# Nanobody substitutions at a PadR C-terminal domain interface

The target was the transcription regulator PadR C-terminal domain-containing protein from Bacillus.

Target sequence: MRQWLRTKDPIPETTKDEFMLKTFFISSMDKKKEAADLFAYQLLERTKKVDVLEQKLHALTEEDPSAESLHSAQFGHYLVLTRAIEKEKGYVRWLQKTLKRIDSSMI

Starting nanobody, numbered sequentially rather than by an antibody scheme: QVQLVESGGGLVQAGGSLRLSCAASGSISDPIMTGWYRQAPGKQRELVAAIIGRSRTFYADSVKGRFTLSRDNAKNTVYLQMNSLKPEDTAVYYCNVQDEESYWGQGTQVTVSS

Structure prediction before any mutation:
Amino acid sequence: MRQWLRTKDPIPETTKDEFMLKTFFISSMDKKKEAADLFAYQLLERTKKVDVLEQKLHALTEEDPSAESLHSAQFGHYLVLTRAIEKEKGYVRWLQKTLKRIDSSMI
Amino acid sequence: QVQLVESGGGLVQAGGSLRLSCAASGSISDPIMTGWYRQAPGKQRELVAAIIGRSRTFYADSVKGRFTLSRDNAKNTVYLQMNSLKPEDTAVYYCNVQDEESYWGQGTQVTVSS
Repeated sequence: MRQWLRTKDPIPETTKDEFMLKTFFISSMDKKKEAADLFAYQLLERTKKVDVLEQKLHALTEEDPSAESLHSAQFGHYLVLTRAIEKEKGYVRWLQKTLKRIDSSMI
Repeated sequence: QVQLVESGGGLVQAGGSLRLSCAASGSISDPIMTGWYRQAPGKQRELVAAIIGRSRTFYADSVKGRFTLSRDNAKNTVYLQMNSLKPEDTAVYYCNVQDEESYWGQGTQVTVSS
């Protein structure tokens, strides 16, 4: 554990994202409504995730008001939660913009 | 800058109805998602109902068939019609609007007595 923590080699990303795979093939969808539905459902799910994560962060900082401090035993948890929130909020913002573009093209 | 003002909460007996309103003051040009959350004491806040994009609606399973979300664009107002209310619906209800940023109302209390 401690030696692994000290390793400075680049950390590989090993992620599969079914939504992004479907997005890559979005032009193969016969109806723009299907594409809009795909993005609307994902926007709903990511929005729920942001809300859950924000509630977890609130609970963490209520339990430990010093969680933002490097000296807190909860600082690692704080960093993981705040990074997750930033990632999900970026995803939500991108979904919002893209759904607006898809809906506008259905005119 | 946008302010959301909820109204229509209150005390009602089980089986009764309430209609919540959320009026937007200020300019929201094209909200992508508008809806209602609720938070009961000691519980996690949950999404109750939402309009997504132009016409898609979502309802939590616990409220399907009892709650109806509607929008009056001329008044910049969203409504939540709550019928067949149960004590489990007791919560603070919050209006939420997303349009690049997320806007929240201050909440309106709904209390359903048995």

All structures and binding outcomes described here were computed, and none was measured.

## The CDR1 and CDR2 contacts

Variant 1, D30->G + R56->S, was predicted to be neutral, so the starting design remained the parent. In CDR1, glycine lost a backbone hydrogen bond to target K100. In CDR2, R56 had formed salt bridges with target D37 and D103, whereas serine only hydrogen-bonded to D37. The contacts do not explain why these losses were tolerated.

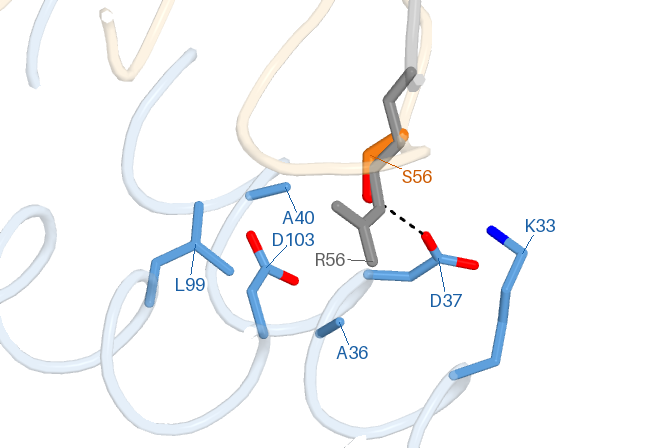
R56->S near target D37, A40 and D103, with the old side chain gray, the new one orange and target residues blue. Dashes in these pictures mark polar contacts in a single prediction; the discussion ignores those that don't recur across predictions.

Variant 2, S55->D + F58->Y + S102->T, was a better predicted binder and became the parent. Tyrosine lay against target L44 as phenylalanine had, while binder positions 55 (CDR2) and 102 (CDR3) made no steady contact before or after. The gain had no evident structural cause.

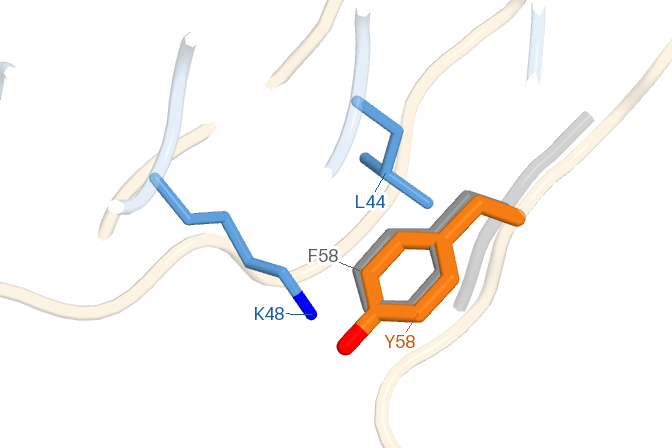
F58->Y beside target L44 and K48.

With I32->G + G53->D + D99->E, variant 3 had lower predicted affinity. Glycine gave up most of the packing of CDR1 residue I32 against target L43, Q96, L99 and K100, and E99 in CDR3 lost the salt bridge to K100. The new D53 paired with that lysine but sat near target D103, where repulsion may have offset the benefit.

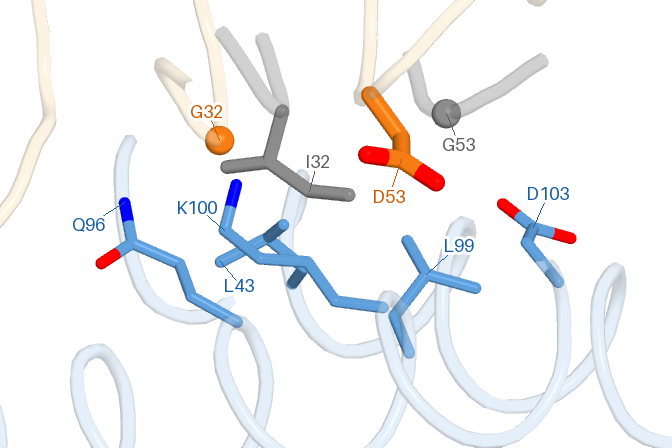
I32->G + G53->D among target L43, Q96, L99, K100 and D103.

Variant 4, I32->V + R54->K + D99->E, left predicted affinity about the same and was not kept. The smaller valine still reached target Q96 and K100, and K54 retained a backbone hydrogen bond to target D103. E99 again lacked the salt bridge, suggesting that this pairing was not essential.

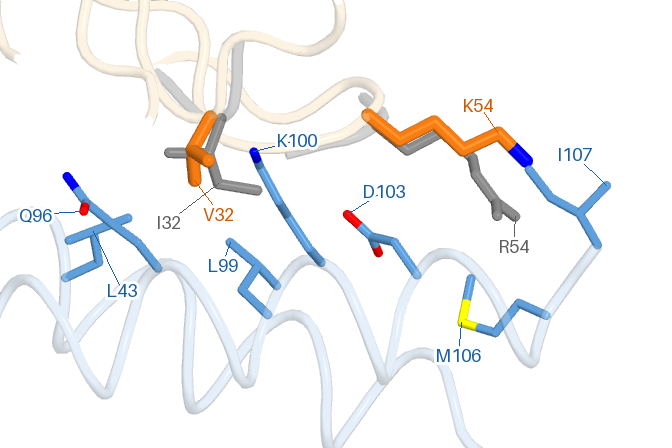
I32->V + R54->K near target Q96, K100 and D103.

In variant 5, D30->R + I52->L + Y58->F was predicted to weaken binding. R30 lost the backbone bond to target K100, and L52 only grazed target A40 and L44, a hydrophobic patch that isoleucine's branching may fit better. F58 still rested on L44.

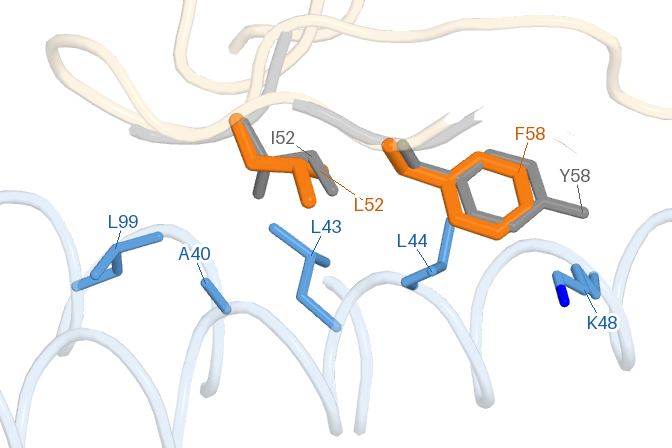
I52->L + Y58->F beside target A40, L44 and K48.

Variant 6, G53->L + R56->E + Y58->S, was a far poorer predicted binder. It could not be placed reliably on the target, so its contacts are unknown. Plausibly, glutamate repelled target D37, arginine's former partner, and serine was too small to cover target L44.

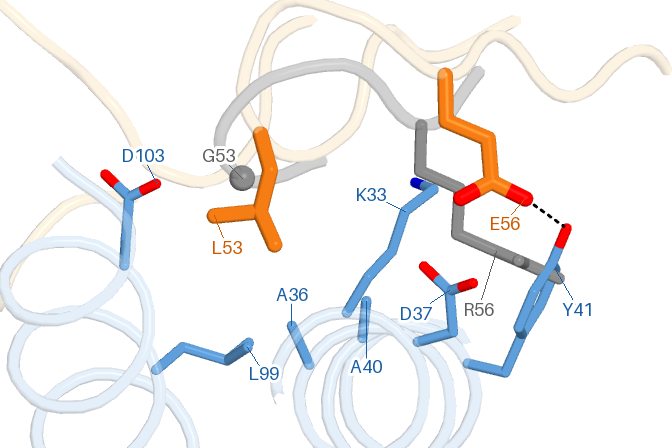
G53->L + R56->E near target D37, A40, L99 and D103.

The substitutions I32->L + R56->K + E100->Q in variant 7 made the modelled interface deteriorate sharply. Leucine preserved isoleucine's contacts, and Q100 in CDR3 only brushed the target. K56 touched target D37 without a salt bridge, while binder D55 gained one with target K33. These modest changes hardly account for so large a drop.

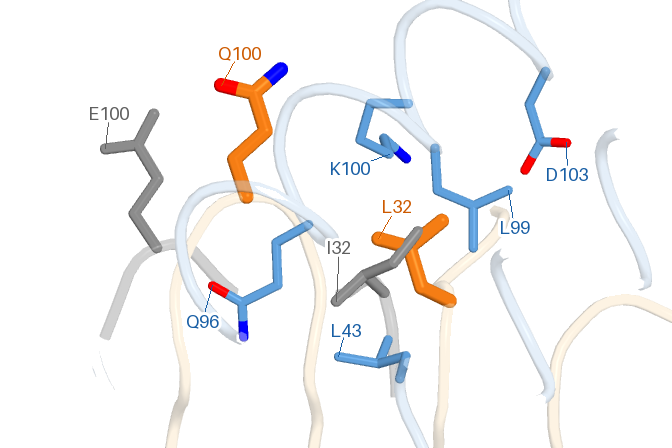
I32->L + E100->Q near target L43, Q96, L99 and K100.

Variant 8, I32->D + R56->Q + Y58->L, was predicted to be strongly deleterious, and no dependable complex emerged. Placing a charge beside target L43 and L99 was probably costly, as were losing the positive partner of target D37 and the ring over target L44.

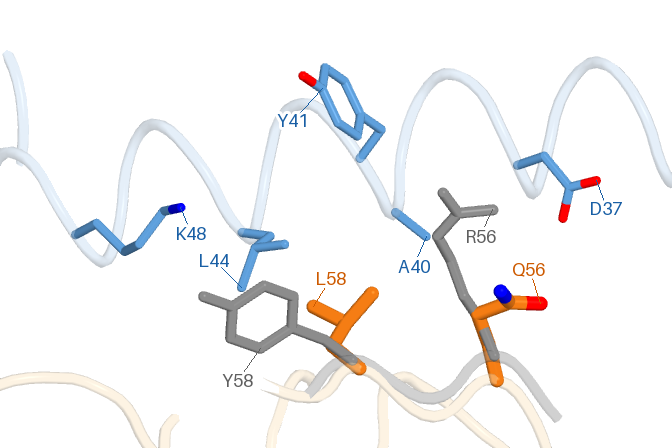
R56->Q + Y58->L, overlaid on the parent's pose, near target D37, Y41 and L44.

## CDR3 and the flanks of CDR2

Variant 9, I32->L + R54->Y + D99->N, was a poorer predicted binder. Y54 lost arginine's hydrogen bonds with target D103, and N99 exchanged the salt bridge to target K100 for a backbone bond to target Q96. This time L32 packed only against Q96 and K100, so all three loops gave something up.

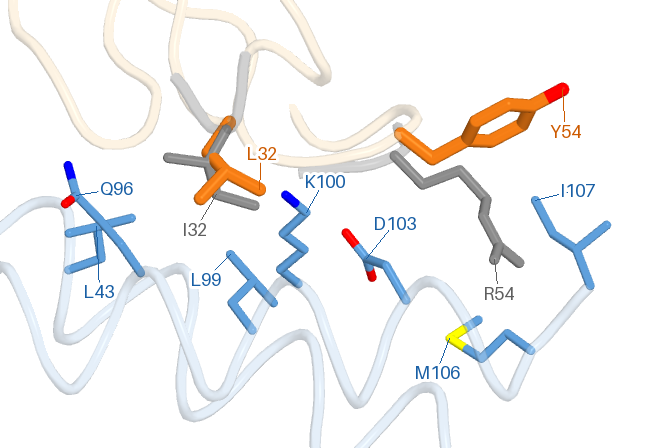
I32->L + R54->Y near target Q96, K100, D103 and M106.

For variant 10, R56->G + Q98->F + D99->R, predicted affinity was much lower, and the binding mode was uncertain. Phenylalanine's side chain could not replace the hydrogen bonds from binder Q98 to target T47 and Q96. R99 reversed the charge facing target K100, and G56 had no side chain to offer target D37.

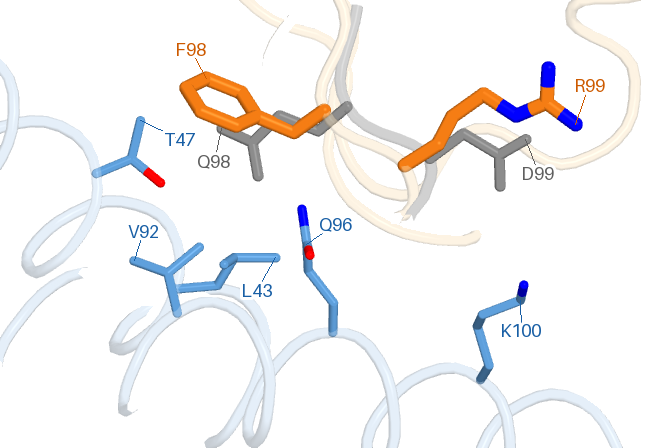
Q98->F + D99->R beside target T47, Q96 and K100.

Variant 11, P31->A + R56->Y, was predicted to strengthen binding and became the parent. Tyrosine traded the salt bridge for packing across target D37, A40 and Y41, suggesting that a broad ring suits this surface. A31 made no steady contact, though removing proline may have altered CDR1. Elsewhere, binder D55 paired with target K33 and binder I52 reached target L43, while target D51 gained a hydrogen bond from framework Y37 and lost its salt bridge with framework R45.

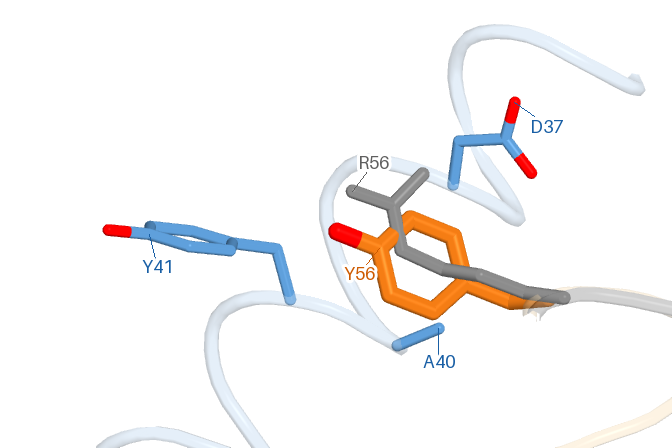
R56->Y beside target D37, A40 and Y41.

## The loops facing target Q96 to D103

Variant 12 combined I32->L + G53->D + Y58->G and was a much poorer predicted binder, with no trustworthy placement. In the parent, Y58 lay against target L44 and K48 and hydrogen-bonded to the latter, which glycine could not do. D53 may also have been repelled by target D103.

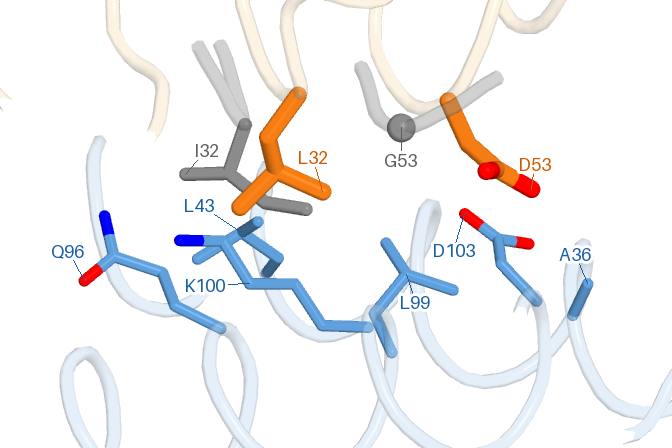
I32->L + G53->D near target Q96, L99, K100 and D103.

In variant 13, I32->Q + R54->F + Y58->V was predicted to weaken binding greatly, leaving the complex unresolved. Binder R54 had contacted target D103 and M106, and phenylalanine probably suited that acidic neighbourhood less well. Valine lacked the reach and hydroxyl that Y58 offered target K48.

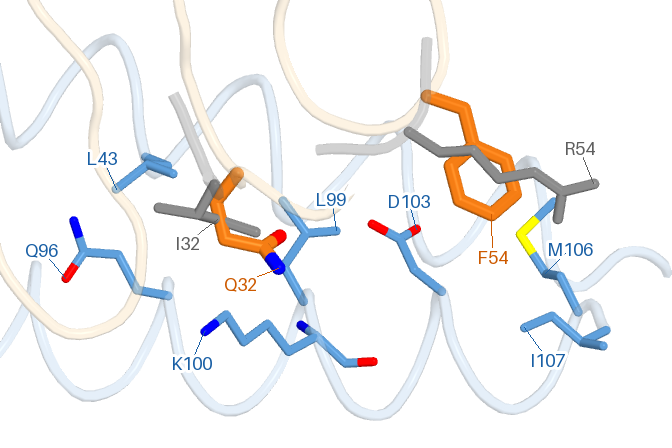
I32->Q + R54->F near target Q96, K100, D103 and M106.

Variant 14, D30->E + G53->Q, had far lower predicted affinity and no reliable orientation. Both original residues made only glancing contact, D30 with target K100 and G53 with target L99 and D103. Glycine may matter for its small size or for the backbone shapes it allows CDR2.

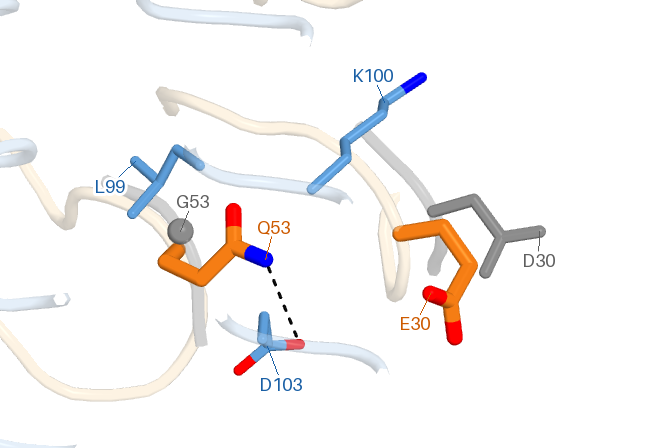
D30->E + G53->Q beside target L99, K100 and D103.

The combination I32->T + I52->Q + D99->T, variant 15, was predicted to be highly deleterious and gave no convincing complex. Glutamine put a polar amide where binder I52 had covered target A40, L43 and L44, a likely penalty. T32 offered less hydrophobic surface and T99 no charge for target K100, but their shares cannot be separated.

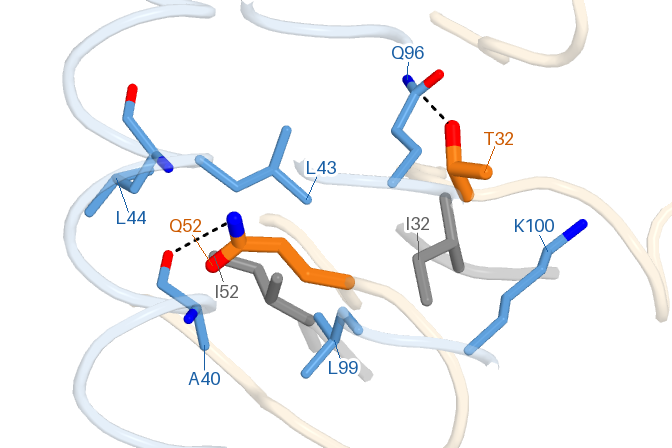
I32->T + I52->Q near target A40, L43, L44 and Q96.

## The CDR2 tip near target K33 and D37

With R54->K + D55->E + Y56->V in variant 16, the modelled interface deteriorated. E55 kept the salt bridge to target K33, and valine touched the same residues as tyrosine, presumably over less area. K54 lost the backbone bond to target D103 and the contact with target M106, and binder Y58 lost its hydrogen bond to target K48.

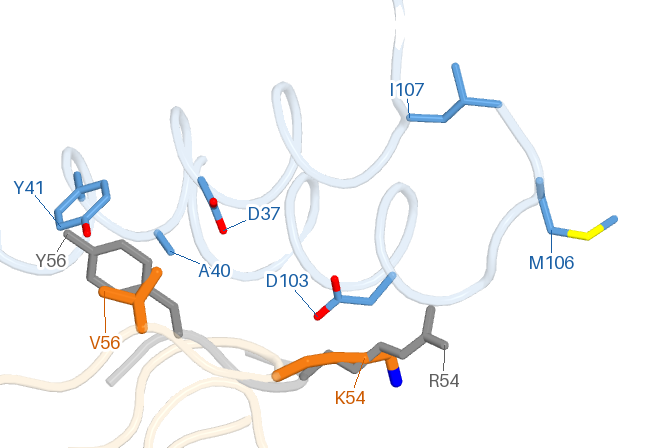
R54->K + Y56->V near target D37, Y41, D103 and M106.

Variant 17, G53->L + D55->N, was a far poorer predicted binder. Leucine added packing against target L99 and D103, but binder I32 lost target L99 and binder I52 lost target L43, as though the bulk had displaced them. Uncharged N55 no longer paired with target K33. New salt bridges from binder R45 and R54 evidently did not compensate.

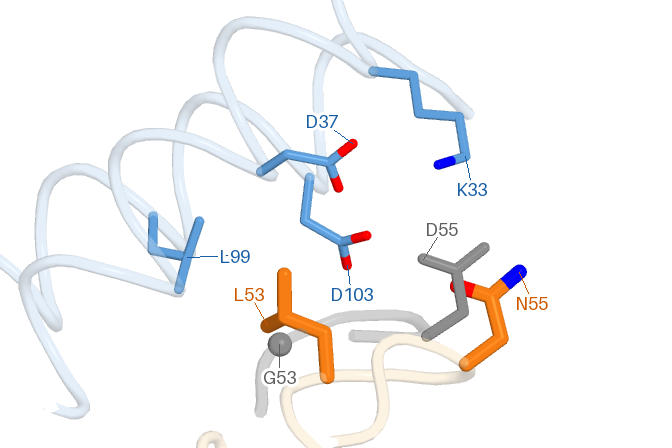
G53->L + D55->N near target K33, D37, L99 and D103.

## Around target T47 and D51

Variant 18, D30->G + I32->T + Q98->R, was predicted to be beneficial and was carried forward. R98 gave up glutamine's hydrogen bond to target Q96, instead lying along target T47 and forming a salt bridge with target D51. T32 lost contact with target L99 but hydrogen-bonded to Q96, which also gained a backbone bond with binder D99. G30 stayed peripheral. The substitutions at 32 and 98 may have complemented each other, though neither was tested alone.

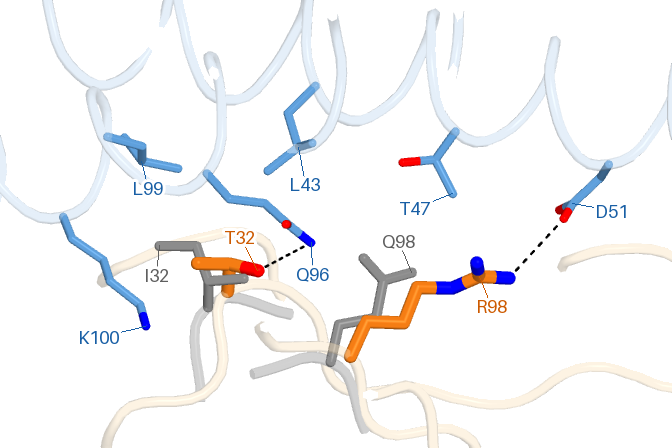
I32->T + Q98->R beside target T47, D51, Q96 and K100.

For variant 19, M33->R + Y56->I, predicted affinity was far lower, and no placement was credible. Binder M33 had rested on target T47, as did R98, so a second arginine may have crowded like charges together. Isoleucine also removed the ring that had met target Y41.

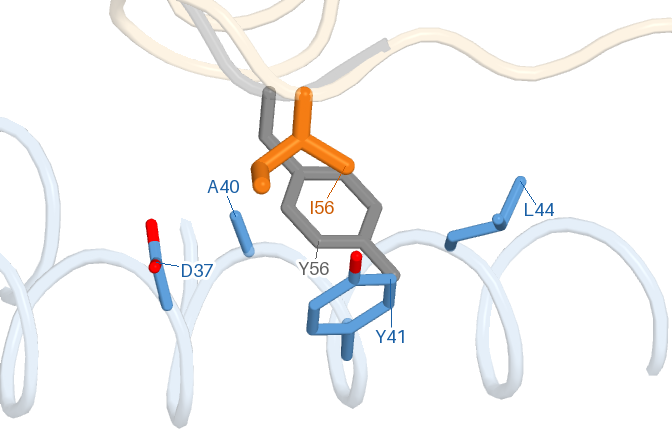
Y56->I beside target D37, A40 and Y41.

## The interface as a whole

Variant 18 was the best design, a far better predicted binder than the start, although confidence in its modelled interface was only moderate. It carried D30->G + P31->A + I32->T + S55->D + R56->Y + F58->Y + Q98->R + S102->T.

Final sequence: QVQLVESGGGLVQAGGSLRLSCAASGSISGATMTGWYRQAPGKQRELVAAIIGRDYTYYADSVKGRFTLSRDNAKNTVYLQMNSLKPEDTAVYYCNVRDEETYWGQGTQVTVSS

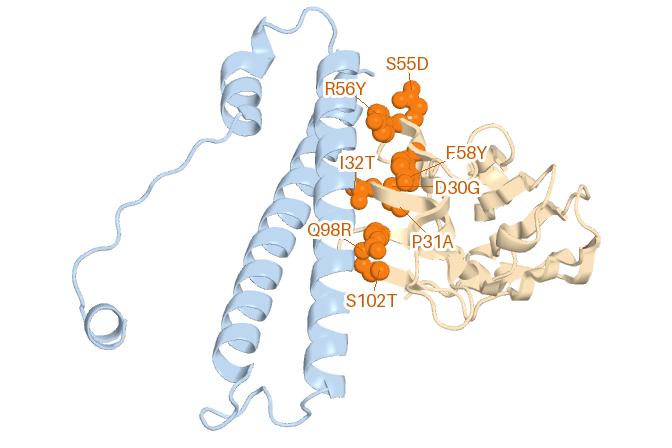
The final complex, with the target pale blue, the binder pale orange and side chains that differ from the start as orange spheres.

Because substitutions always came in groups, preferences at single positions are inferences. In CDR2, the predictions favor isoleucine at 52 on target A40, L43 and L44, tyrosine at 56 over target D37, A40 and Y41, and tyrosine at 58 against target L44 and K48. Around that core they favor arginine at 54 beside target D103 and an acidic residue at 55 for target K33.

In the other loops, they favor threonine at 32 for target Q96, methionine at 33 on target T47, arginine at 98 for target D51 and, less strictly, aspartate at 99 for target K100. Framework Y37, Q44 and R45 met target D51 and Q55 but were never varied.

The predictions argue against any side chain at binder position 53 and any non-aromatic residue at 58, since every such variant fared worse. More tentatively, they disfavor replacing I52, putting a charge at 32 or 33, and putting an acidic or branched aliphatic residue at 56.